# Designing a minibinder against an IS4-like transposase domain

The surface this binder covers is built mostly from helices, with a short β-strand among them, and it mixes nonpolar patches with charged side chains. It belongs to our target, a transposase IS4-like domain-containing protein from Hyphomicrobiales.

Target sequence: MLTLCGVLMHSSLAVTLTGTPLGLTAAKFWTRTKFKGTLALKRHINPTRVPIETKESYRWLENLRQSIALVGAPERCVHVGDRESDIYKLYCTAQDLGTSFLVRVQTNRLAERPADAAPHDPAHRVFAQLAAAPWEGRHRITVDQDETTWLQVKFAAINTLPPVGKQKRYSPQVLTYIHALEENPPPGREPIDWKVVTNLPVEDLSAAVEKLGWYALRWKAEVFHKVMKSGCRAEEARLETAERLAKFLALIAVVS

Starting binder, 91 residues: MRAVVRLEEDDDRLIASASLRDARGGPVFLMIILLRDEDDGRWSLTAIIYKPSRGIPLVLDFDEDDERMTREEARELLRLAVEALEELQRR

Folding the sequences together gives this model.
């Protein structure tokens, strides 16, 4: 049975105590969103030290702060982002706010090296340390309605360093990296090769698989966006997008 | 369709929400939020998924540059999302 509570958008909408975090988030979201666009909030952001990619990164930081306001309890959220959210300042901000993230990795960041490592040792980088970790097991995922595939999974906690030139401003962080690599990718689509990073504990394969499942929800929804953009010109593609969105929402509803 | 209530469009936001049931009959709360960015006028999607049995809300952010959309695209995505939620109810 499906019950839709679209009236949650109004501040007068009653929310049950069992839904209090989400309902309170909805009310605070309306208030927060009305004030986000004020020049006062934007003026506290210093753009003079920000490269072009970091201006996009700045938007992700604001989305993180808004999402915390929406939930009302920062330690009770996991923010799931893609590669443009792979921003060291975002990880520091999450630590400061006591919230959690799960982000698709883009950057091969610096990592703390062993004291006896040679200069220029590739083990100064997160990808090299992750590559050295043993594979922990396999996980089966559904890629499309009738297609499944197997991923090899490994993970490692890596002491990640700030970018060069920022190490006085930001502290190192021990973050967990999870690598999921498709064993036998079929022809006709890109192989799955995901690296994700989180500040959540990942102590075994089961925990790694759980986090991969959360990222997979976002990854599957990304397909809807691509189909929708192309389908804005053709009616058949719009109908296909609606069907894919319905399947995605049904998947969310049945995930237990 | 009884449970779908659409909020009126605001200049800056479009939101739909739903209460669903998982396979064990437990509640799942879903909120689909489309927000206009004042800097570039483009719209982005955020989905919030809360299962009390999991205890941790997931906040899925779809605000990569190629995930940004126009106002018309955001309105269509909301319409399609509502249609999909209504179809789930008929099952």
């Amino acid at each position: 049975m499906l019950t839709l509570c679209g009236v949650l958008m109004h501040s007068s909408l009653a929310v049950t105590l069992t839904g209090t975090p989400l309902g309170l988030t909805a009310a605070k979201f309306w208030t927060r969103t009305k004030f986000k666009g004020t020049l006062a909030l934007k003026r506290h952001i210093n753009p003079t030290r920000v490269p072009i990619e970091t201006k996009e990164s700045y938007r992700w930081l604001e989305n993180l702060r808004q999402s915390i306001a929406l939930v009302g309890a920062p330690e009770r959220c996991v923010h799931v982002g893609d590669r443009e959210s792979d921003i060291y300042k975002l990880y520091c901000t999450a630590q400061d706010l006591g919230t959690s993230f799960l982000v698709r990795v883009q950057t091969n960041r610096l990592a703390e090296r062993p004291a006896d490592a040679a200069p220029h040792d590739p083990a100064h980088r997160v990808f090299a340390q992750l590559a050295a970790a043993p594979w922990e097991g396999r996980h089966r995922i559904t890629v499309d309605q009738d297609e499944t595939t197997w991923l090899q999974v490994k993970f490692a906690a890596i002491n990640t360093l700030p970018p060069v030139g920022k190490q006085k401003r930001y502290s190192p962080q021990v973050l967990t990296y999870i690598h999921a690599l498709e064993e036998n990718p079929p022809p006709g689509r890109e192989p799955i090769d995901w690296k994700v990073v989180t500040n959540l504990p990942v102590e075994d394969l089961s925990a790694a698989v759980e986090k991969l499942g959360w990222y997979a929800l976002r990854w599957k929804a990304e397909v809807f966006h691509k189909v929708m953009k192309s389908g804005c010109r053709a009616e058949e593609a719009r109908l296909e997008t609606a069907e894919r969105l319905a399947k995605f929402l049904a998947l969310i509803a049945v995930v237990s | 369709m009884r449970a779908v209530v659409r909020l009126e469009e605001d200049d800056d936001r479009l939101i739909a929400s739903a209460s669903l049931r998982d396979a064990r009959g437990g509640p799942v709360f879903l909120m689909i939020i489309l927000l206009r960015d004042e800097d570039d006028g483009r719209w982005s999607l955020t989905a919030i998924i809360y299962k009390p049995s999991r205890g941790i809300p997931l906040v899925l952010d779809f605000d990569e540059d190629d995930e940004r959309m126009t106002r018309e695209e955001a309105r269509e995505l909301l319409r399609l999302a509502v249609e999909a939620l209504e179809e789930l109810q008929r099952r």

All structures and changes in binding here come from computation, not measurement. Each mutant is compared with the parent sequence, the best design up to that point, and replaces it only if predicted to bind better. Substitutions are always in the binder, and target residues are identified as such.

## L7F, L58M and E64H

L7, in the first strand, has no steady contact. L58, in the fifth, rests against target V78 and W214, while loop residue E64 lies near the acidic target D82 and E84.

After these substitutions, the binder is predicted to bind far more loosely. No reliable complex emerges, so we cannot read new contacts. Replacing branched leucine with flexible methionine may disturb a nonpolar fit, but any of the three could be responsible.

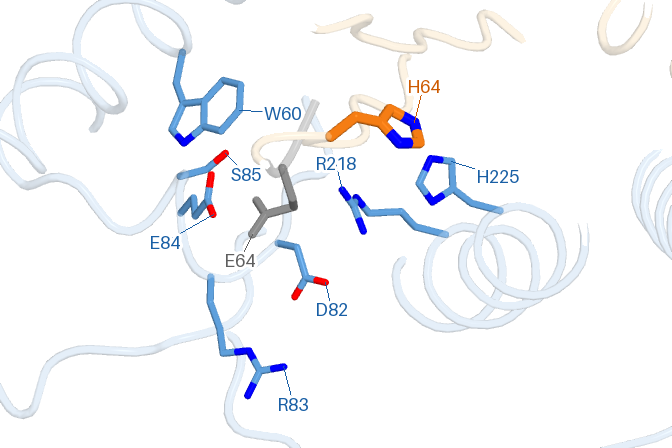
E64H laid onto the parent's pose near target D82, E84 and R218, with the old side chain gray, the new one orange and target residues blue. Throughout, dashed lines are the polar contacts of just the one model drawn; the description keeps to bonds found in a majority of the models.

## L58V, F62Q, D63N and E67R

Besides L58, this mutant alters its strand neighbor F62, which lies against target R218 and A221. In the following loop, D63 hydrogen-bonds to target N63 and E67 forms a salt bridge with target R218.

Predicted affinity is greatly reduced, again without a trustworthy pose. Shrinking L58 and making F62 polar plausibly strips nonpolar surface from the strand, and R67 could be repelled by target R218.

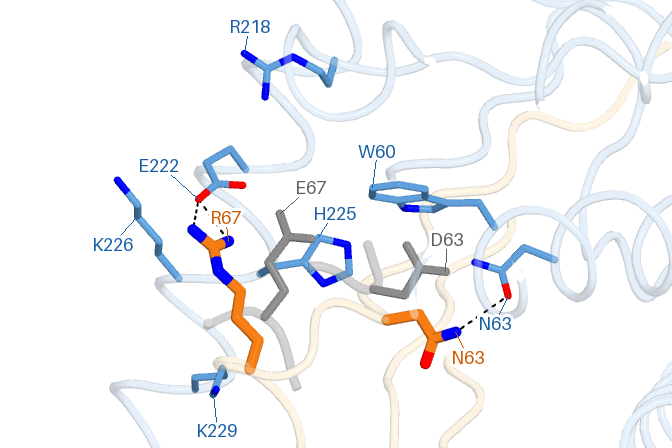
E67R and D63N, with target W60, N63, R218 and E222.

## D22E, P57A, E67N and L77F

D22, in the second strand, grazes target A253 and V254. P57 meets target R76 and C77 and pairs its backbone with target V78. E67 bridges to target R218 but sits near the acidic target D82 and E222, and L77, in the helix, touches target M228.

Carrying these substitutions, the binder is predicted to bind better and becomes the parent sequence. A57 touches target V71 and adds a backbone hydrogen bond with target R76, plausibly because alanine has the amide hydrogen that proline lacks. Neutral N67 hydrogen-bonds to target E222 and H225, probably easing repulsion. F77 still touches target M228, and E22 has no steady partner. The pose shifts too, so we cannot apportion credit.

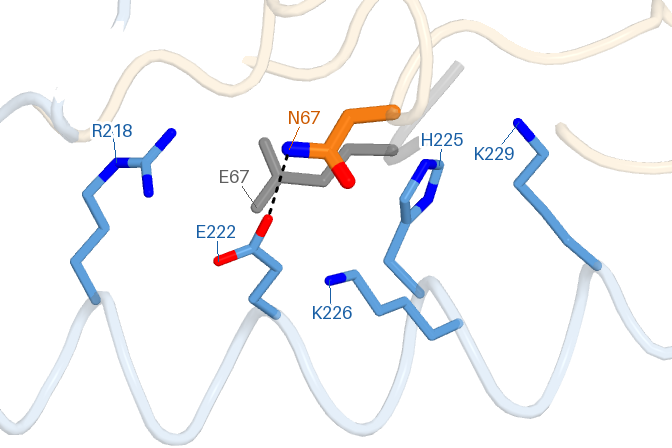
E67N, with target R218, E222 and H225.

## L35N, I56L and D61H

L35, in the third strand, touches target W30, T31 and K34. In the fifth, I56 meets target V78 and W214, while D61 lies against target W60 and N63.

The mutant is expected to bind as before, and the parent sequence stays. N35 hydrogen-bonds to target Q66, L56 keeps its nonpolar partners, and H61 adds hydrogen bonds to target H79 and the backbone of target V80. Contacts lost elsewhere may offset these gains.

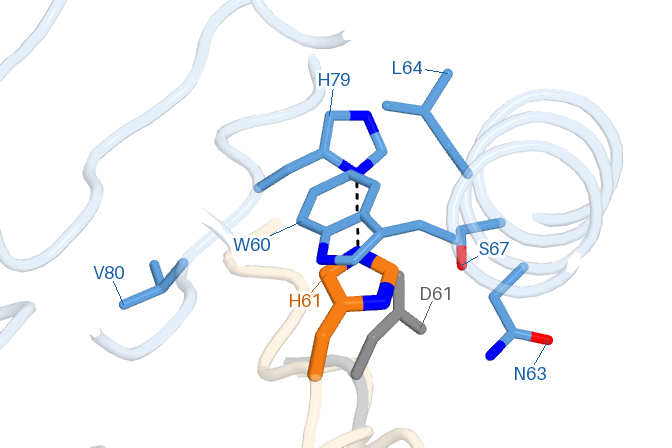
D61H, with target W60, N63, H79 and V80.

## L35N, Y50D and D63F

L35 again starts against target W30, T31 and K34. Y50, in the fourth strand, touches target L17 and T20. D63 bridges to target R59, touches target W60 and hydrogen-bonds to target N63.

Predicted affinity improves, and this becomes the parent sequence. D50 forms a salt bridge with target R76, F63 lies against target W60 and N63, and N35 meets target F35. An aromatic ring probably suits the tryptophan, while binder D37 now supplies an acid to target R59.

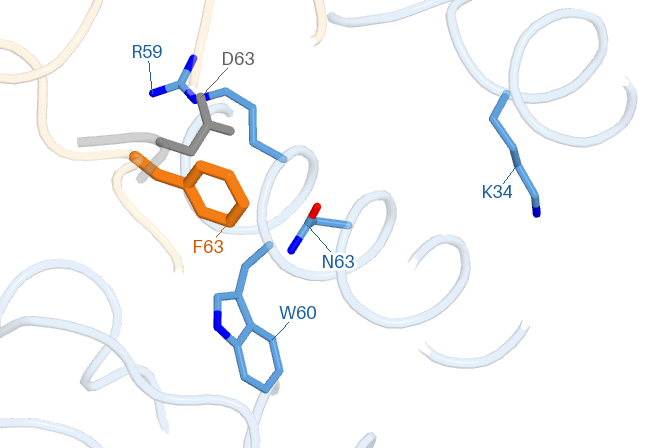
D63F, with target R59, W60 and N63.

## E8D, R13E, F62Y and A84K

E8, in the first strand, brushes target K28, and R13, in the second, hydrogen-bonds to target T31. F62 contacts target R218, A221 and E222. A84, in the helix, faces target A242 and A246.

This mutant is expected to bind worse than the parent sequence and is dropped. D8 has no steady partner, E13 bridges to target R32, and Y62 adds a hydrogen bond to the backbone of target R218. K84 still faces the two alanines, and placing charge in that nonpolar patch may outweigh the new bonds.

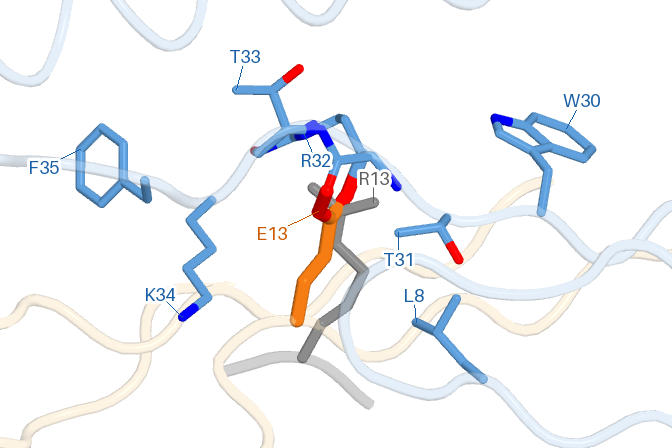
R13E, with target W30, T31 and R32.

## F29R, I33E, D39S and E83Q

F29, in the third strand, and E83, in the helix, lack steady contacts. I33 touches target L70, and loop residue D39 hydrogen-bonds to target T38.

After these substitutions, modelled binding is unchanged, so we keep the parent sequence. E33 still reaches target L70, R29 and S39 make only glancing contacts, and Q83 has no steady partner. The bonds from D39 appear dispensable.

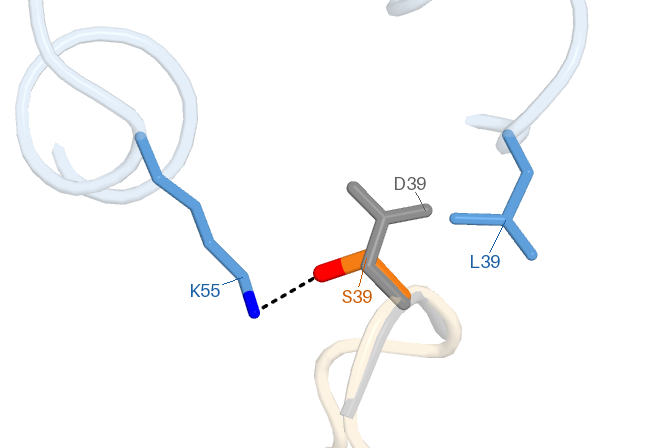
D39S, with the old binder laid onto the new pose, beside target L39 and K55.

## V4A, R13E, F29D and K51H

V4 grazes target S12, F29 has no steady partner, and R13 bonds to target T31. K51, in the fourth strand, hydrogen-bonds to the backbone of target A253 and V254.

Computed affinity is about the same, and nothing is carried forward. E13 finds target Q66 and H51 finds target S256, while A4 and D29 lack steady contacts. Exchanging one polar partner for another seems to cost little, which also suggests R13E was not the main trouble earlier.

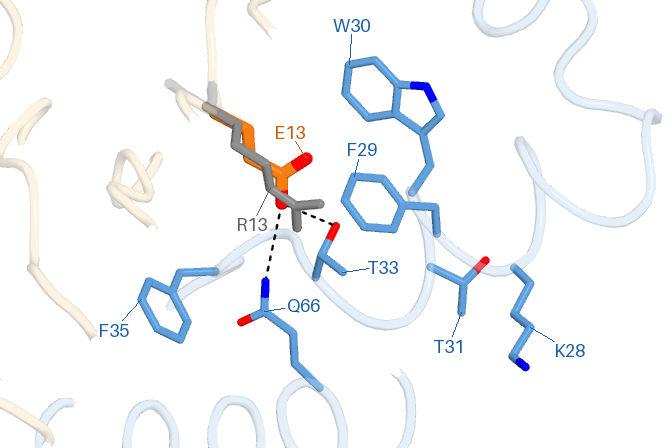
R13E, with target W30, T31 and Q66.

## L20T, L30F and R68Q

L20 and L30, in neighboring strands, have no steady target contacts. Loop residue R68 lies near the like-charged target R59, and its backbone bonds to target K229.

Carrying these, the binder is predicted to bind worse, and the parent sequence stands. F30 reaches target I252, T20 remains without a partner, and Q68 loses the bond to target K229. That loss, or altered packing within the binder, might explain the result.

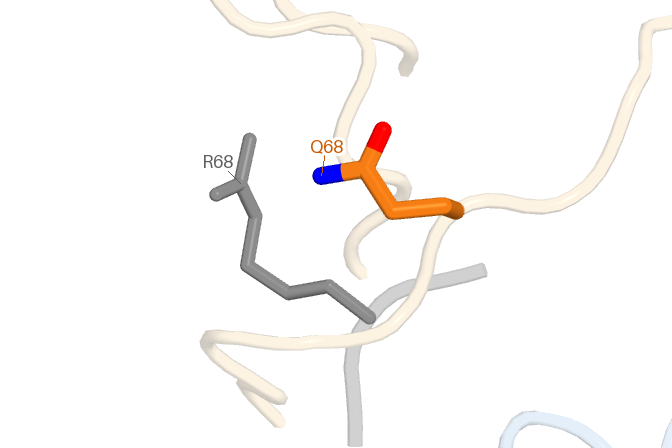
R68Q, with the old binder laid onto the new pose and no target residue near enough to draw.

## R13H, E22F and E76D

R13 bonds to target T31, E22 now touches target V254, and E76, in the helix, bridges to target R238.

The mutant is predicted to bind much as before and is set aside. H13 meets target W30, F22 meets target A253, and the shorter D76 gives up its salt bridge and touches target C232. That bridge seems to be replaceable.

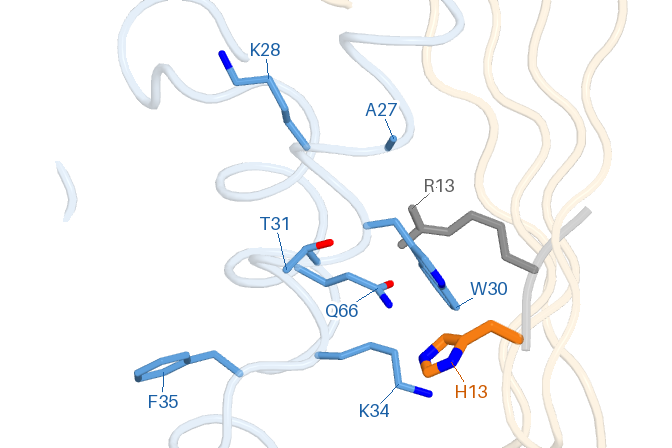
R13H, with target W30, T31 and Q66.

## A57P, F63D and N67E

These substitutions restore three starting residues. A57 pairs with the backbone of target R76 and V78, F63 contacts target W60 and N63, and N67 bonds to target E222 and H225.

Predicted affinity falls sharply, no dependable pose is found, and the mutant is discarded. We infer that the backbone donor, the aromatic ring and the neutral amide matter as a group, though their individual shares remain unknown.

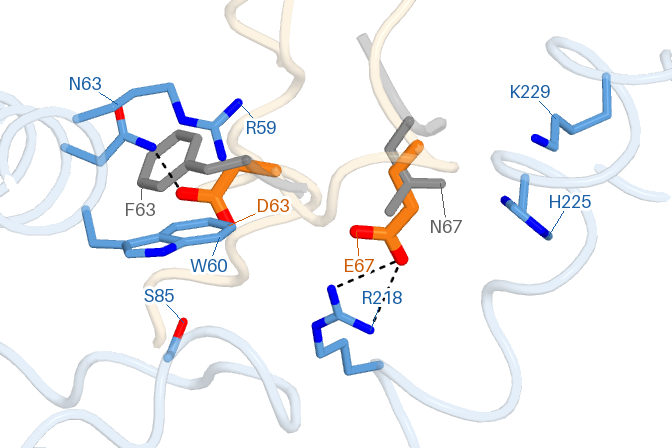
N67E and F63D, with target R59, W60, N63 and H225.

## K51G, D61N, M69F and E83R

K51 bonds to the backbone of target A253 and V254. D61 hydrogen-bonds to target N63 and, through its backbone, to target V80 and R218. Loop residue M69 touches target H225, and E83 has no steady partner.

This mutant is expected to bind like the parent sequence, which we retain. N61 keeps both backbone bonds, F69 contacts target H225 and K229, and G51 and R83 only skim the target. The lysine at binder position 51 appears optional.

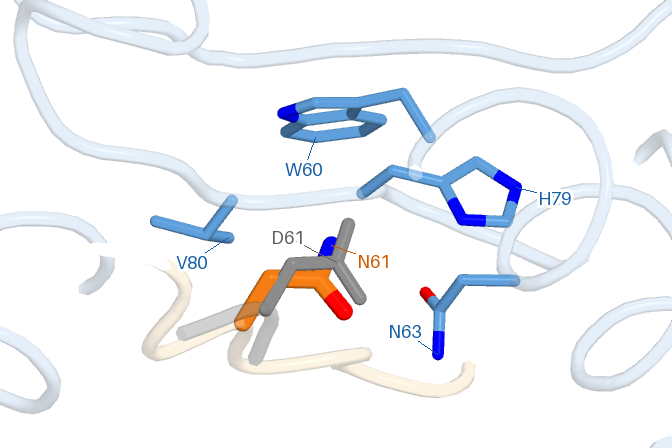
D61N, with target W60, N63, H79 and V80.

## L20I, E64L and A84M

L20 has no steady contact. E64 bridges to target R218 but lies near target D82 and E222, and A84 faces target A242 and A246.

After these substitutions, the binder is predicted to bind as before, so the parent sequence remains. I20 finds no partner, L64 reaches target M228, and M84 touches target A242. Removing the acid at binder position 64 sheds both attraction and repulsion, which may cancel. Position 84 evidently has room for a longer, uncharged side chain.

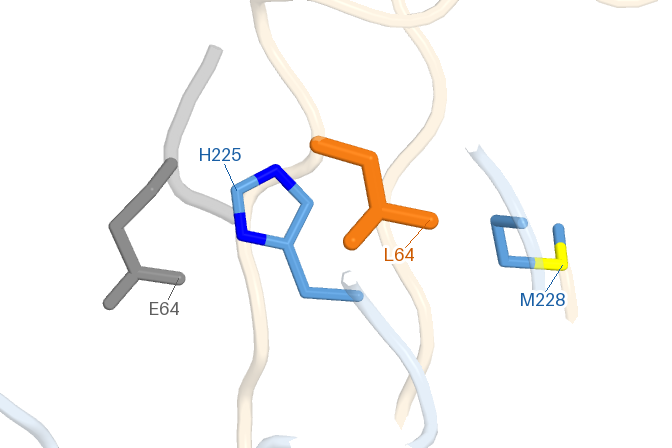
E64L, with the old binder laid onto the new pose, beside target H225 and M228.

## D50E, R54Q, A57S and D66T

D50 bridges to target R76, and A57 touches target V71 while pairing with the target strand. In the loops, R54 bonds to the backbone of target S256 and D66 bridges to target K226.

Computed affinity is greatly reduced, and the mutant is dropped. E50 keeps its bridge and adds bonds to target L24 and T25, and S57 keeps alanine's contacts. However, Q54 loses its hydrogen bond and T66 its salt bridge, while binder I33 and I48 lose contacts with target L70 and S67. These losses may add up, and serine may suit the nonpolar target V71 poorly.

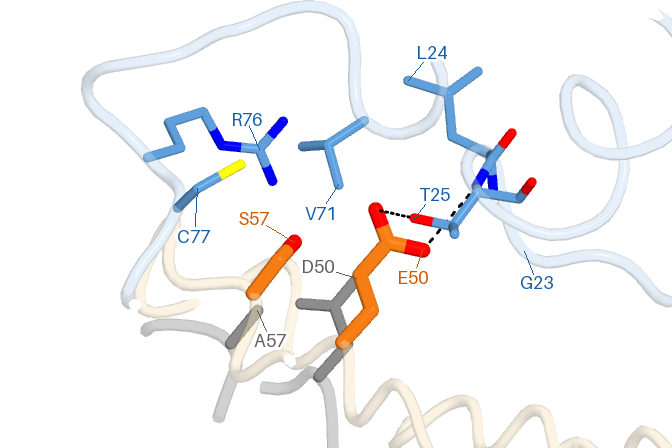
A57S and D50E, with target L24, T25, V71 and R76.

## A57M, F77L and A84V

A57 sits beside target V71. In the helix, F77 touches target M228 and A84 faces target A242 and A246.

Carrying these, the binder is predicted to bind far worse than the parent sequence, which stays. M57 keeps the backbone pairing and reaches target C77, L77 moves to target V227, and V84 adds target L245 and L249. Yet binder I48 loses target S67 and L70. Perhaps extra bulk at position 57 pries the sheet away, although the helix substitutions could also contribute.

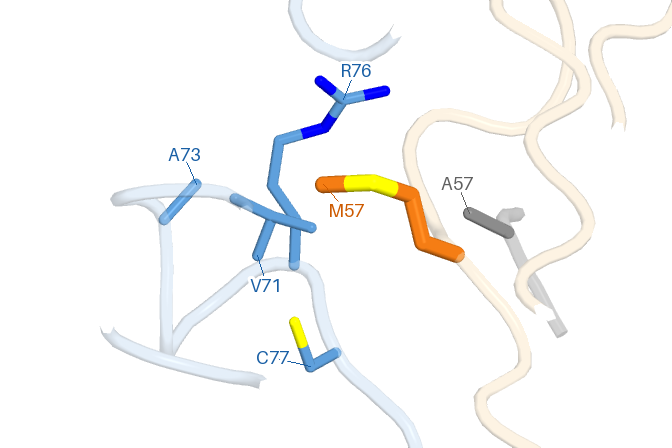
A57M, with target V71, R76 and C77.

## R42L, S44D, D61H and E64S

In the fourth strand, R42 lies near the like-charged target K229 and S44 has no steady partner. D61 bonds to target N63, V80 and R218. E64 bridges to target R218 amid the acidic target D82 and E222.

After these substitutions, the binder is predicted to bind more tightly and becomes the parent sequence. L42 has no steady contact, and D44 bridges to target R59. H61 keeps its backbone bonds, lies against target W60 and hydrogen-bonds to target H79, while the backbone of S64 bonds to target E84. Better charge matching is a plausible reason. D61H also appeared in a mutant with no predicted gain, so we cannot credit it alone.

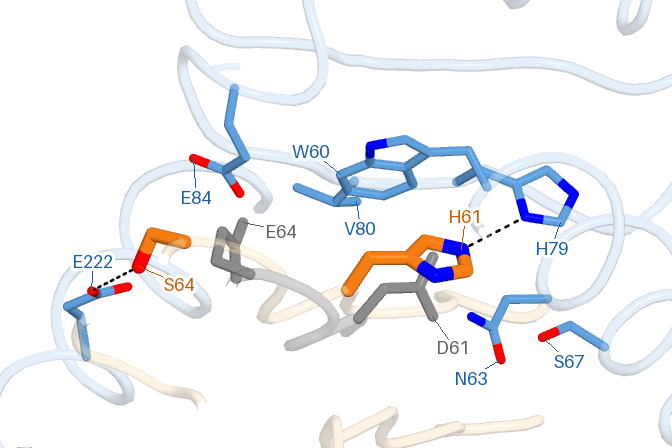
D61H and E64S, with target W60, H79, V80 and E84.

## The resulting design

This last mutant is the best overall. It has a confidently modelled interface and is predicted to bind far better than the starting binder. It carries D22E, L35N, R42L, S44D, Y50D, P57A, D61H, D63F, E64S, E67N and L77F.

Final sequence: MRAVVRLEEDDDRLIASASLREARGGPVFLMIILNRDEDDGLWDLTAIIDKPSRGIALVLHFFSDDNRMTREEAREFLRLAVEALEELQRR

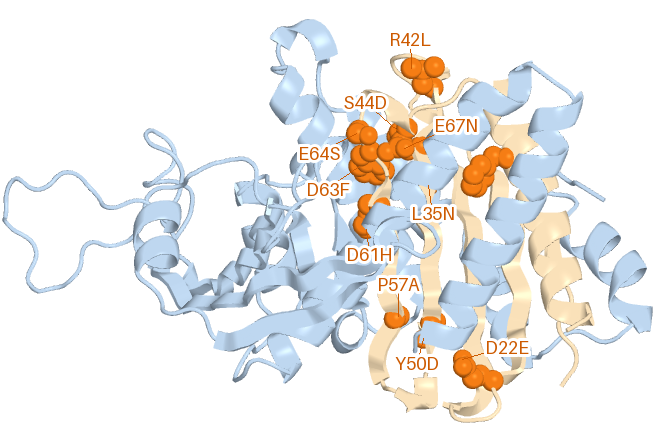
The whole final complex, with the target pale blue, the binder pale orange and side chains that differ from the start as orange spheres.

## What this target wants

The predictions favor a binder strand that pairs with target R76 to V80 through the backbones of binder positions 57, 59 and 61. Alanine suits position 57, as every mutant with proline, serine or methionine in its place fares far worse, though always alongside other substitutions. Leucine at 58, against target V78 and W214, and phenylalanine at 62, against target R218 and A221, are best retained.

Next to that strand, the models favor rings at binder positions 61 and 63 near target W60, and neutral polar residues at 64 and 67 near target E84 and E222. Acids at binder positions 37 and 44 complement target R59, and one at 50 complements target R76. Nonpolar contacts complete the interface, with binder I48 against target L70 and V71, and binder F77, L80, A84 and L85 along the target surface from M228 to L249.

The predictions argue against charge at binder position 84, like charges facing each other, and giving up the loop bonds from binder R54, D66 and R68. Above all, they favor preserving the strand pairing and the packing around it, since added contacts elsewhere often bring no predicted gain.